User: The target is a response regulator from Oligoflexus sp.

Target sequence: MIGEFIILAQSIFWREHFNRQLYRRGCQVNFLFVDDEPEILEWYVDLFRFMAPEAKLTMAADGRAALESCRSTHFSLIVTDCNMPNMDGMEFIRHLRSEDNLSRAAPVIIASGRDLPMDFIAKYDNVHEIQKPIHGQILLKLSSKLTKIPIF

Starting binder: MSKEELLRELRRLVDEIVKINPELEQLARNVDIVEELIDEDPEEILRQFREIIEDAIMRVLKDEIELTVEEKNEVLRKLFKIKRLVEEYIKQLQ

A model of the two together, with the target as the first chain:
């Protein structure tokens, strides 16, 4: 019934109201998603467009494209796959942290199907591992913590 | 896309979701309502249906529905596809 629609919509309305407080005058928030699988990039974009509608979302198919984007744009968050052709996620992070770019210190979430070497994680500041298959809630909570934006 | 194509895709995607977890059966009832009422005010009925889909997305993200991580990701992909189809059709009406 239409009345049942209205009741459900009220719960979404309150969530959208609370999410708007993150937006400040003149603040532009940019997120980067790096994965060689187009379906995974689409999933990230769907999720973050829904949960962080004020953010600008950028996609890259590998670490080389991601690094090029970081040279021209300051990203508040980067989410990258580990295994990618041309430049994998670990190699991307190494270049990101060592080369001139606008996102050099950005928080990076790296998604892996296996544990990353502990010395890699310890070597690079602000790099955070998440295990595959990616749990959307865990990704969103970590993203909120790292960006200080109330995404979830 | 035609109304009939939209309704067929909404039904297909929702039936797939309910097969994964029958706790989401109410979505199928909401498609019944859309099919019954869409001709009366297509934009308003579809905007309300979109809000129901968005609430379902939020409930899955909050772990309010018992699903494995892989099932959650599959259900979310289908819910987002439904949301996109509805939004595209609403734009078409404008």

Model: Every structure here, and every gain, loss or tie, is a computational estimate rather than a measurement.

User: What happens with Ile52 to Val and Leu61 to Phe in the binder's third helix?

Model: The mutant ranks worse, so the starting design remains the running best. The shorter Val52 keeps target Phe5 but loses Leu8. Phe61 retains leucine's mostly hydrophobic neighbors, though binder helix 4 loses contacts with target Pro133 and His135. Either replacement could be responsible.

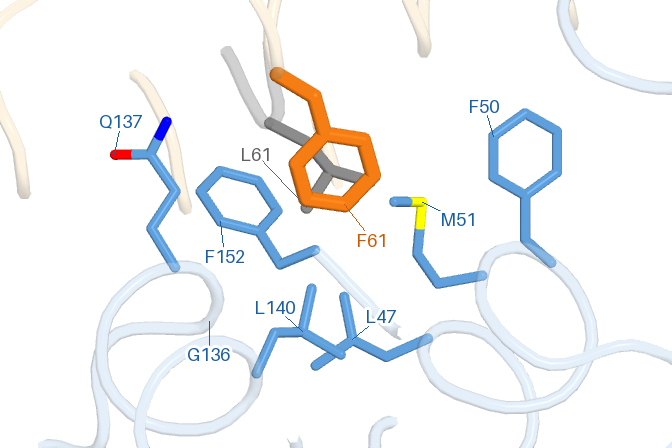
Leu61 to Phe near target Leu47, Phe50 and Met51, with the old side chain gray, the new orange and target residues blue. Here and below, any dashes link polar atoms that lie close in one sampled model; a bond that most other predictions lack is treated as absent in the text.

User: And Glu36 to Lys in helix 2, with Ile45 to Thr in helix 3?

Model: Computed binding goes up, making this the running best. The pose shifts: position 45 trades target Ile2 for Phe5, and helix 2 gains contacts with target Ile6 and Leu8. Lys36 only grazes target Glu4, but may suit that acid better than glutamate does.

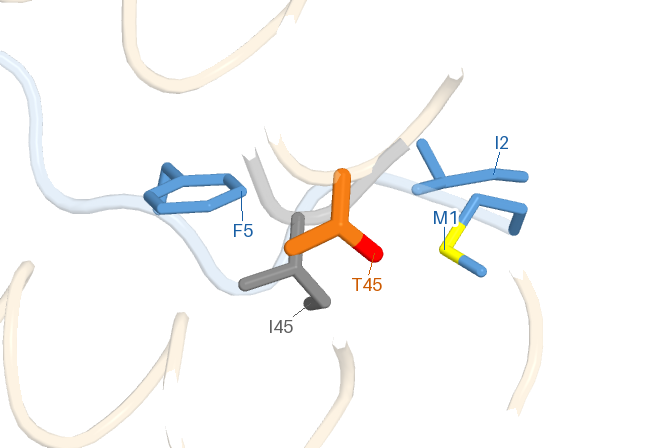
Ile45 to Thr beside target Met1, Ile2 and Phe5.

User: What about Lys72 to Gln and Val86 to Ala in helix 4?

Model: This ranks higher, and both replacements carry forward. Lys72 hydrogen-bonds to target Gln137, whereas neutral Gln72 rests against target His135, which binder Asp63 now hydrogen-bonds. Position 86 stays off the interface, so the rearrangement around His135 is the likelier cause.

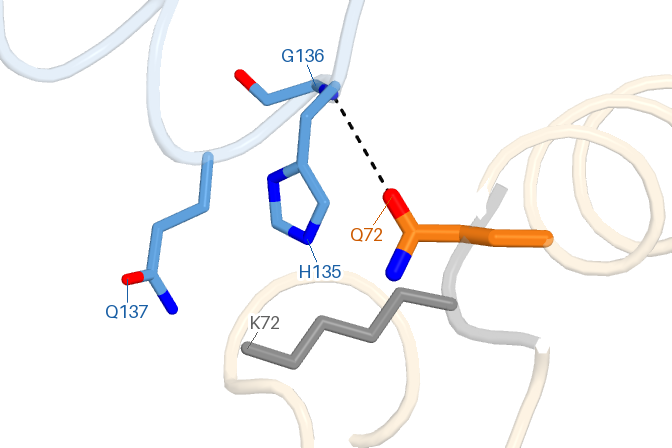
Lys72 to Gln near target His135 and Gln137.

User: Leu37 to Phe in helix 2, with Lys83 to Arg in helix 4?

Model: Predicted binding is essentially unchanged, and the running best stays. Phe37 lies against target Met1 and Glu4, where leucine only skims Glu4. Arg83, another long cation, keeps lysine's contact with target Phe50.

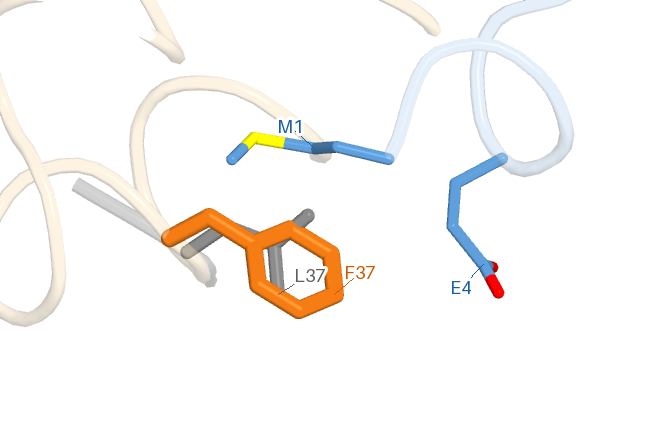
Leu37 to Phe beside target Met1 and Glu4.

User: How do Thr45 to Ile and Asp55 to Leu fare in helix 3?

Model: The mutant ranks lower and is dropped. Ile45 meets target Phe5 more fully than threonine, while position 55 remains marginal near target Ser11. The contacts don't explain the decline.

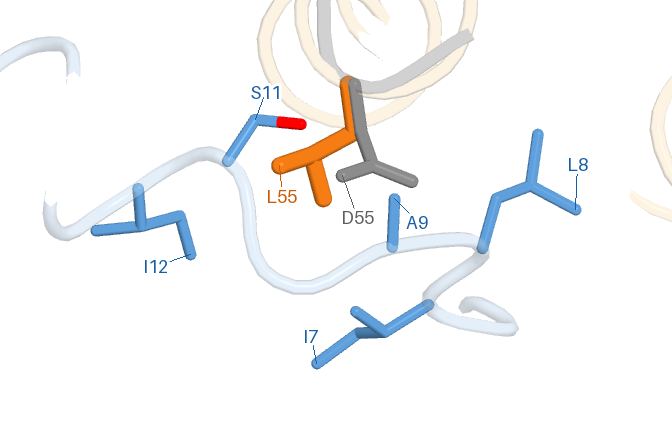
Asp55 to Leu near target Ile7, Leu8 and Ser11.

User: Leu61 to Ala, with Glu70 to Tyr in helix 4?

Model: Computed binding goes down sharply. Leu61 nestles among target Leu47, Phe50, Met51 and Leu140, and its backbone hydrogen-bonds to Gln137. Alanine loses that bond and probably leaves the hydrophobic pocket underfilled. Tyr70 simply keeps glutamate's contact with target Pro133.

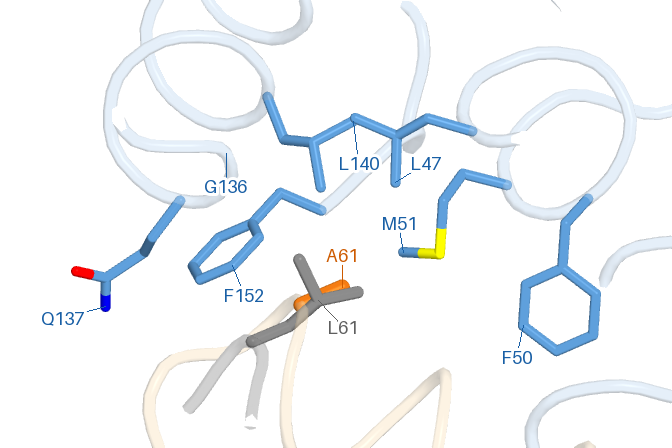
Leu61 to Ala among target Leu47, Phe50, Met51 and Leu140.

User: What do Val69 to Glu and Phe80 to Tyr do in helix 4?

Model: They rank far worse, with no reliable placement of the binder. In the running best, Val69 touches target Pro133 and His135, and Phe80 lies against target Asp46, Leu47 and Phe50. Burying a new charge or hydroxyl there may be costly.

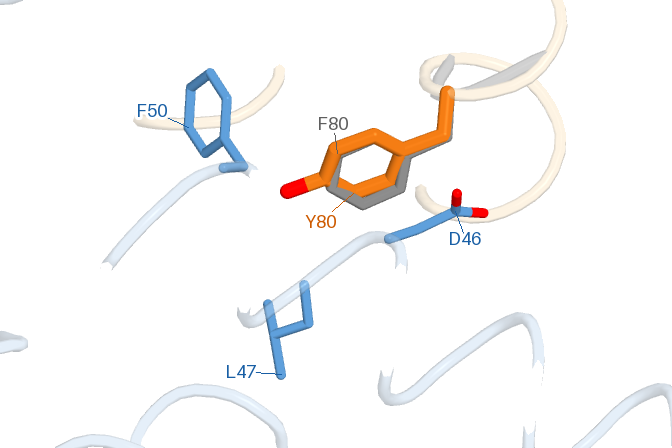
Phe80 to Tyr, overlaid on the earlier pose, near target Asp46, Leu47 and Phe50.

User: Asn30 to Ile in helix 2, with Asp63 to Thr in the loop after helix 3?

Model: Predicted binding is reduced. Two hydrogen bonds disappear: Asn30 to the backbone of target Ile6, and Asp63 to target His135. Both new side chains make only glancing contact, so either loss may matter.

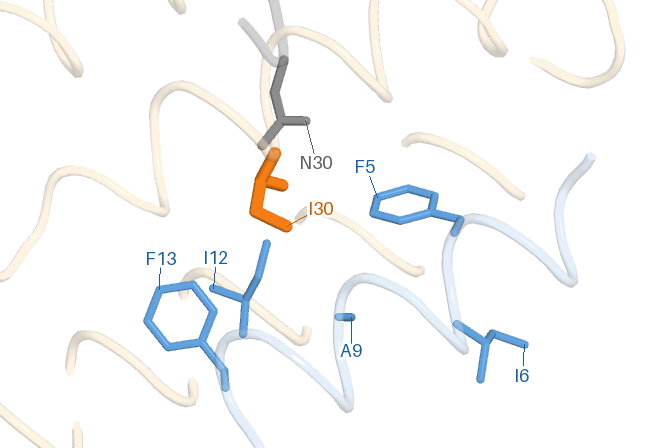
Asn30 to Ile near target Phe5 and Ile6.

User: And Gln48 to Asn in helix 3, with Phe80 to Val?

Model: That mutant ranks much lower. Asn48 keeps target Phe5 but loses Ile2, while Val80 keeps target Asp46 but loses Leu47 and Phe50. Both side chains seem too short to cover the hydrophobic surface.

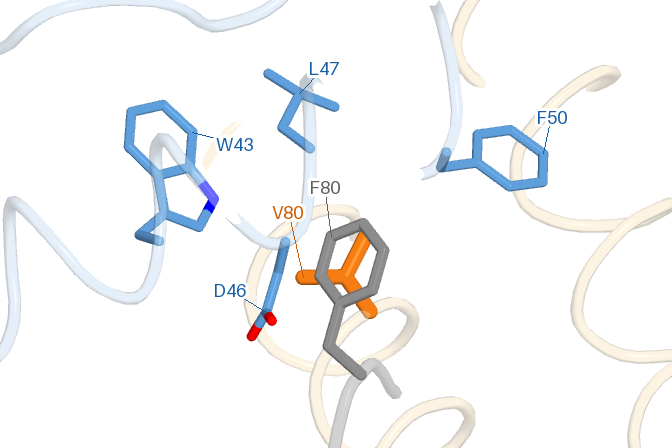
Phe80 to Val near target Asp46, Leu47 and Phe50.

User: What about Asn30 to Leu and Ile33 to Leu in helix 2, plus Asp63 to Gly?

Model: Computed binding goes down steeply. The pose shifts, with Leu30 moving to target Phe13 and Leu33 keeping target Phe5 but not Glu4. The hydrogen bonds from positions 30 and 63 vanish again, as does binder Glu54's salt bridge to target Arg15. New hydrophobic contacts apparently don't compensate.

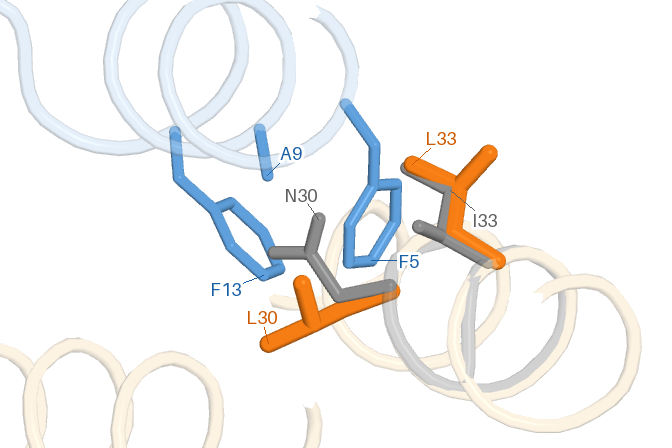
Asn30 to Leu and Ile33 to Leu near target Phe5 and Phe13, with the old binder overlaid on the new pose.

User: Gln48 to Phe, Glu54 to Lys and Leu61 to Val, all in helix 3?

Model: Together they rank far worse. In a shifted pose, Phe48 loses target Ile2, Lys54 cannot pair with the like-charged target Arg15, and Val61 gives up target Leu47, Phe50, Met51 and Leu140. Each could contribute.

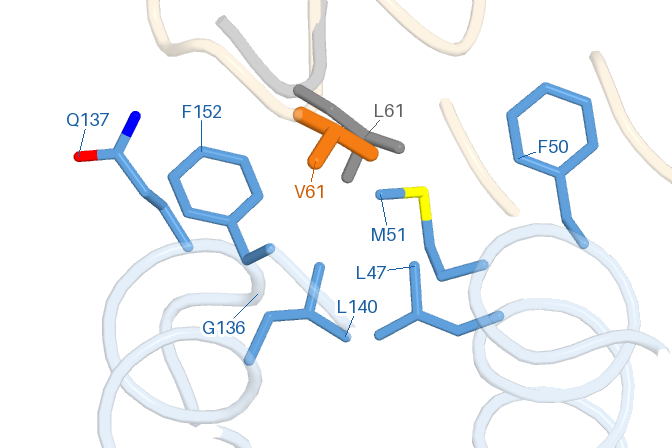
Leu61 to Val among target Leu47, Phe50, Met51 and Leu140.

User: Glu54 to Asp and Ile57 to Asp, in that same helix?

Model: Predicted binding is greatly reduced, and the pose is uncertain. Both original residues flank target Phe50, whose ring presumably makes a poor neighbor for a new charge at 57. The shorter Asp54 might also miss target Arg15.

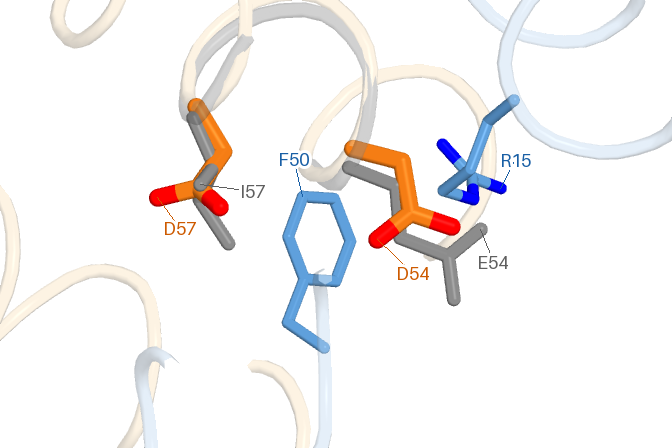
Glu54 to Asp and Ile57 to Asp, overlaid on the earlier pose, near target Arg15 and Phe50.

User: How about Leu37 to Ile with Leu61 to Gln?

Model: This ranks much lower, with no dependable model of the complex. Leu37 has little contact to lose, so suspicion falls on putting a polar amide into Leu61's hydrophobic pocket.

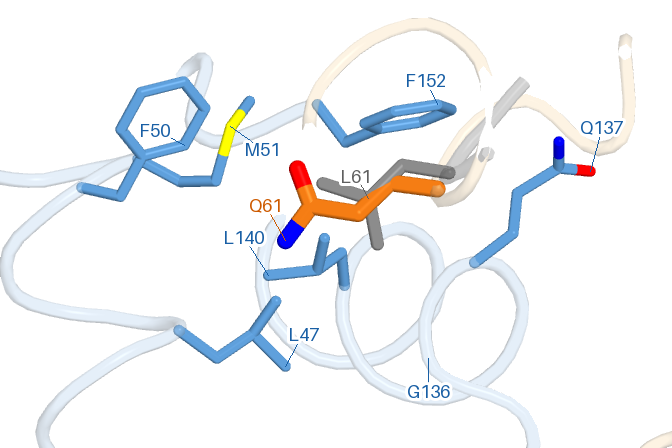
Leu61 to Gln, overlaid on the earlier pose, near target Leu47, Met51 and Leu140.

User: Ile33 to Val and Leu37 to Tyr, with Lys81 to Arg in helix 4?

Model: Predicted binding is improved, giving a new running best. Tyr37 hydrogen-bonds to target Glu4, which neither leucine nor phenylalanine side chains can do, and binder Gln48 gains a bond to target Ile2's backbone. Val33 keeps target Glu4 and Phe5, and position 81 makes no lasting contact. Tyrosine's hydroxyl plausibly helps, though its effect isn't isolated.

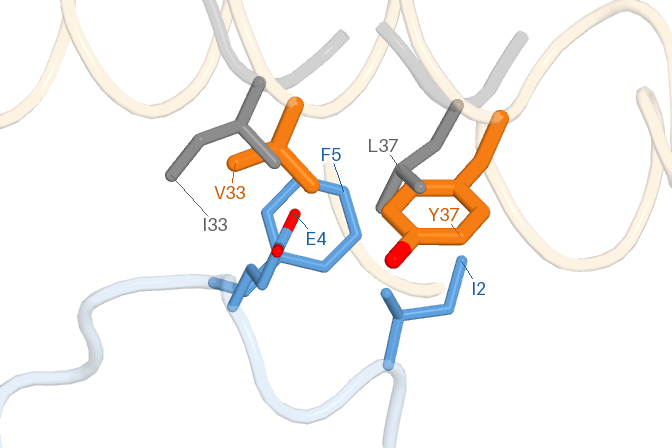
Ile33 to Val and Leu37 to Tyr beside target Ile2, Glu4 and Phe5.

User: Glu51 to Ile in helix 3, with Phe80 to Met?

Model: Computed binding goes down substantially. Position 51 loses a faint contact with target Arg15, and binder Gln48 loses its new hydrogen bond. Met80 keeps all of phenylalanine's partners, so the contacts hardly explain so large a drop. A flexible chain may fit less snugly than a ring.

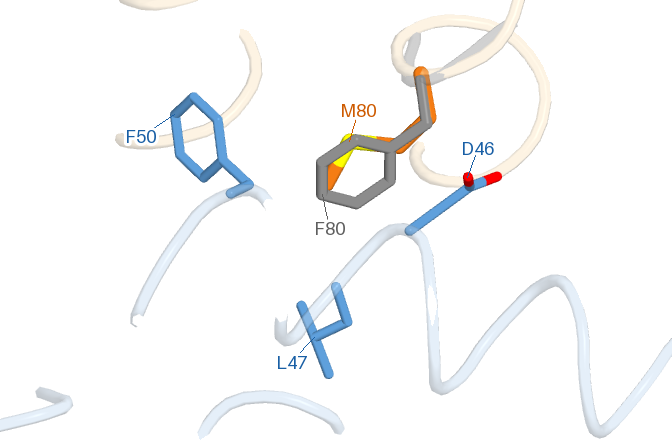
Phe80 to Met near target Asp46, Leu47 and Phe50.

User: What happens with Gln48 to Met and Leu61 to Trp?

Model: The mutant ranks far worse, and its placement is unreliable. Methionine lacks the amide to hydrogen-bond with target Ile2's backbone, and tryptophan may overcrowd leucine's pocket.

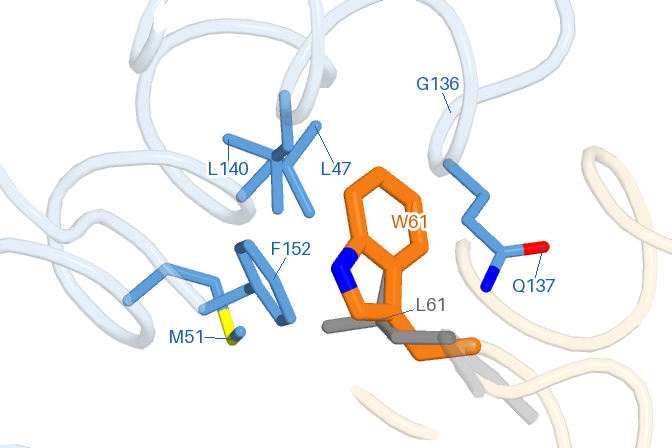
Leu61 to Trp, overlaid on the earlier pose, near target Leu47, Met51 and Leu140.

User: Arg50 to Ala in helix 3, with Lys83 to Leu?

Model: It ranks about level, so the running best stands. Binder position 50 stays clear of the target, and Leu83 drops lysine's contact with target Phe50, which therefore seems dispensable.

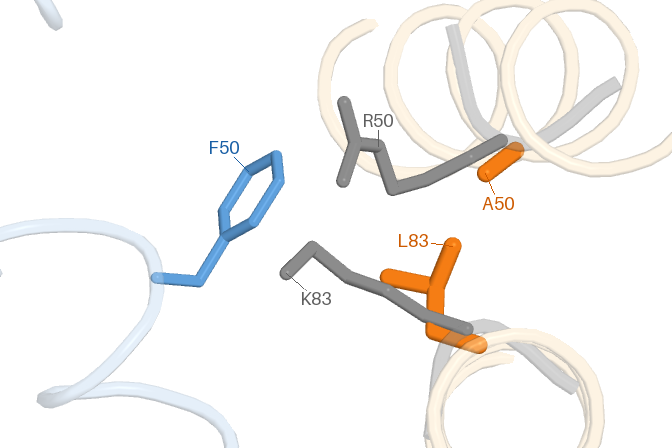
Lys83 to Leu and Arg50 to Ala, with target Phe50.

User: And Ile52 to Ala with Gln72 to Lys?

Model: Predicted binding is sharply reduced. Ala52 only brushes target Phe5, and binder Arg29 and Asn30 lose target Ile6. Lys72 hydrogen-bonds to target His135, where glutamine rests against it. Lost bulk at 52 may loosen the fit, though lysine could share the blame.

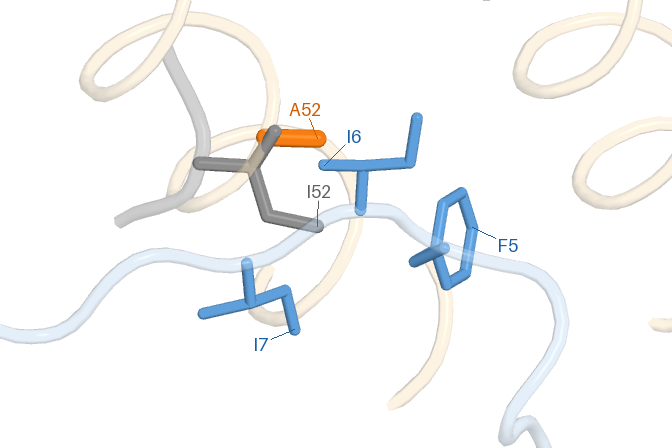
Ile52 to Ala near target Phe5 and Ile6.

User: Which design is best overall?

Model: The one carrying Ile33 to Val, Glu36 to Lys, Leu37 to Tyr, Ile45 to Thr, Lys72 to Gln, Lys81 to Arg and Val86 to Ala. It ranks far better than the start, with a confidently predicted interface.

Final binder: MSKEELLRELRRLVDEIVKINPELEQLARNVDVVEKYIDEDPEETLRQFREIIEDAIMRVLKDEIELTVEEQNEVLRKLFRIKRLAEEYIKQLQ

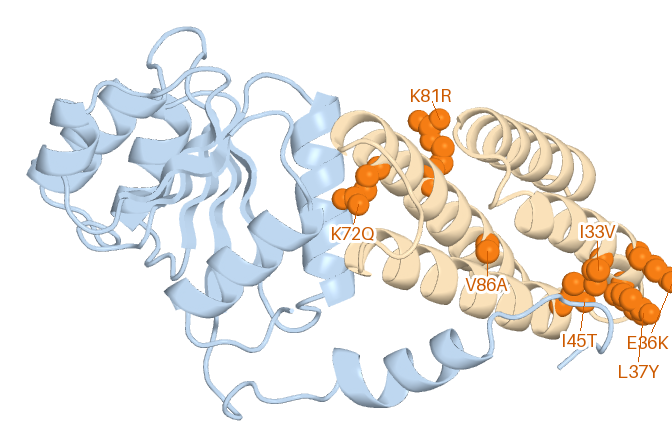
The final complex, with the target pale blue, the binder pale orange and side chains differing from the start as orange spheres.

User: What does this target want from a binder?

Model: The predictions favor a fitted hydrophobic core with polar partners around it, though replacements always come in groups, so individual roles are inferred. Binder Leu61, Phe80, Ile57 and Met58 cover the target patch of Leu47, Phe50 and Met51, while Ile52 and Val33 meet target Phe5.

Around them, the predictions favor Asn30 and Gln48 amides bonding to the target's N-terminal backbone, Tyr37 and Lys36 facing target Glu4, and Asp63 and Gln72 beside target His135. Binder Asn73's bond to target Ile134 and Arg84's salt bridges to target Glu42 and Asp46 are present at both start and finish, but untested. Binder positions 50 and 83 appear tolerant.

They disfavor replacing Leu61 or Phe80, shrinking Ile52, adding charge at 57 or 69, and giving up the hydrogen bonds at 30, 48 and 63.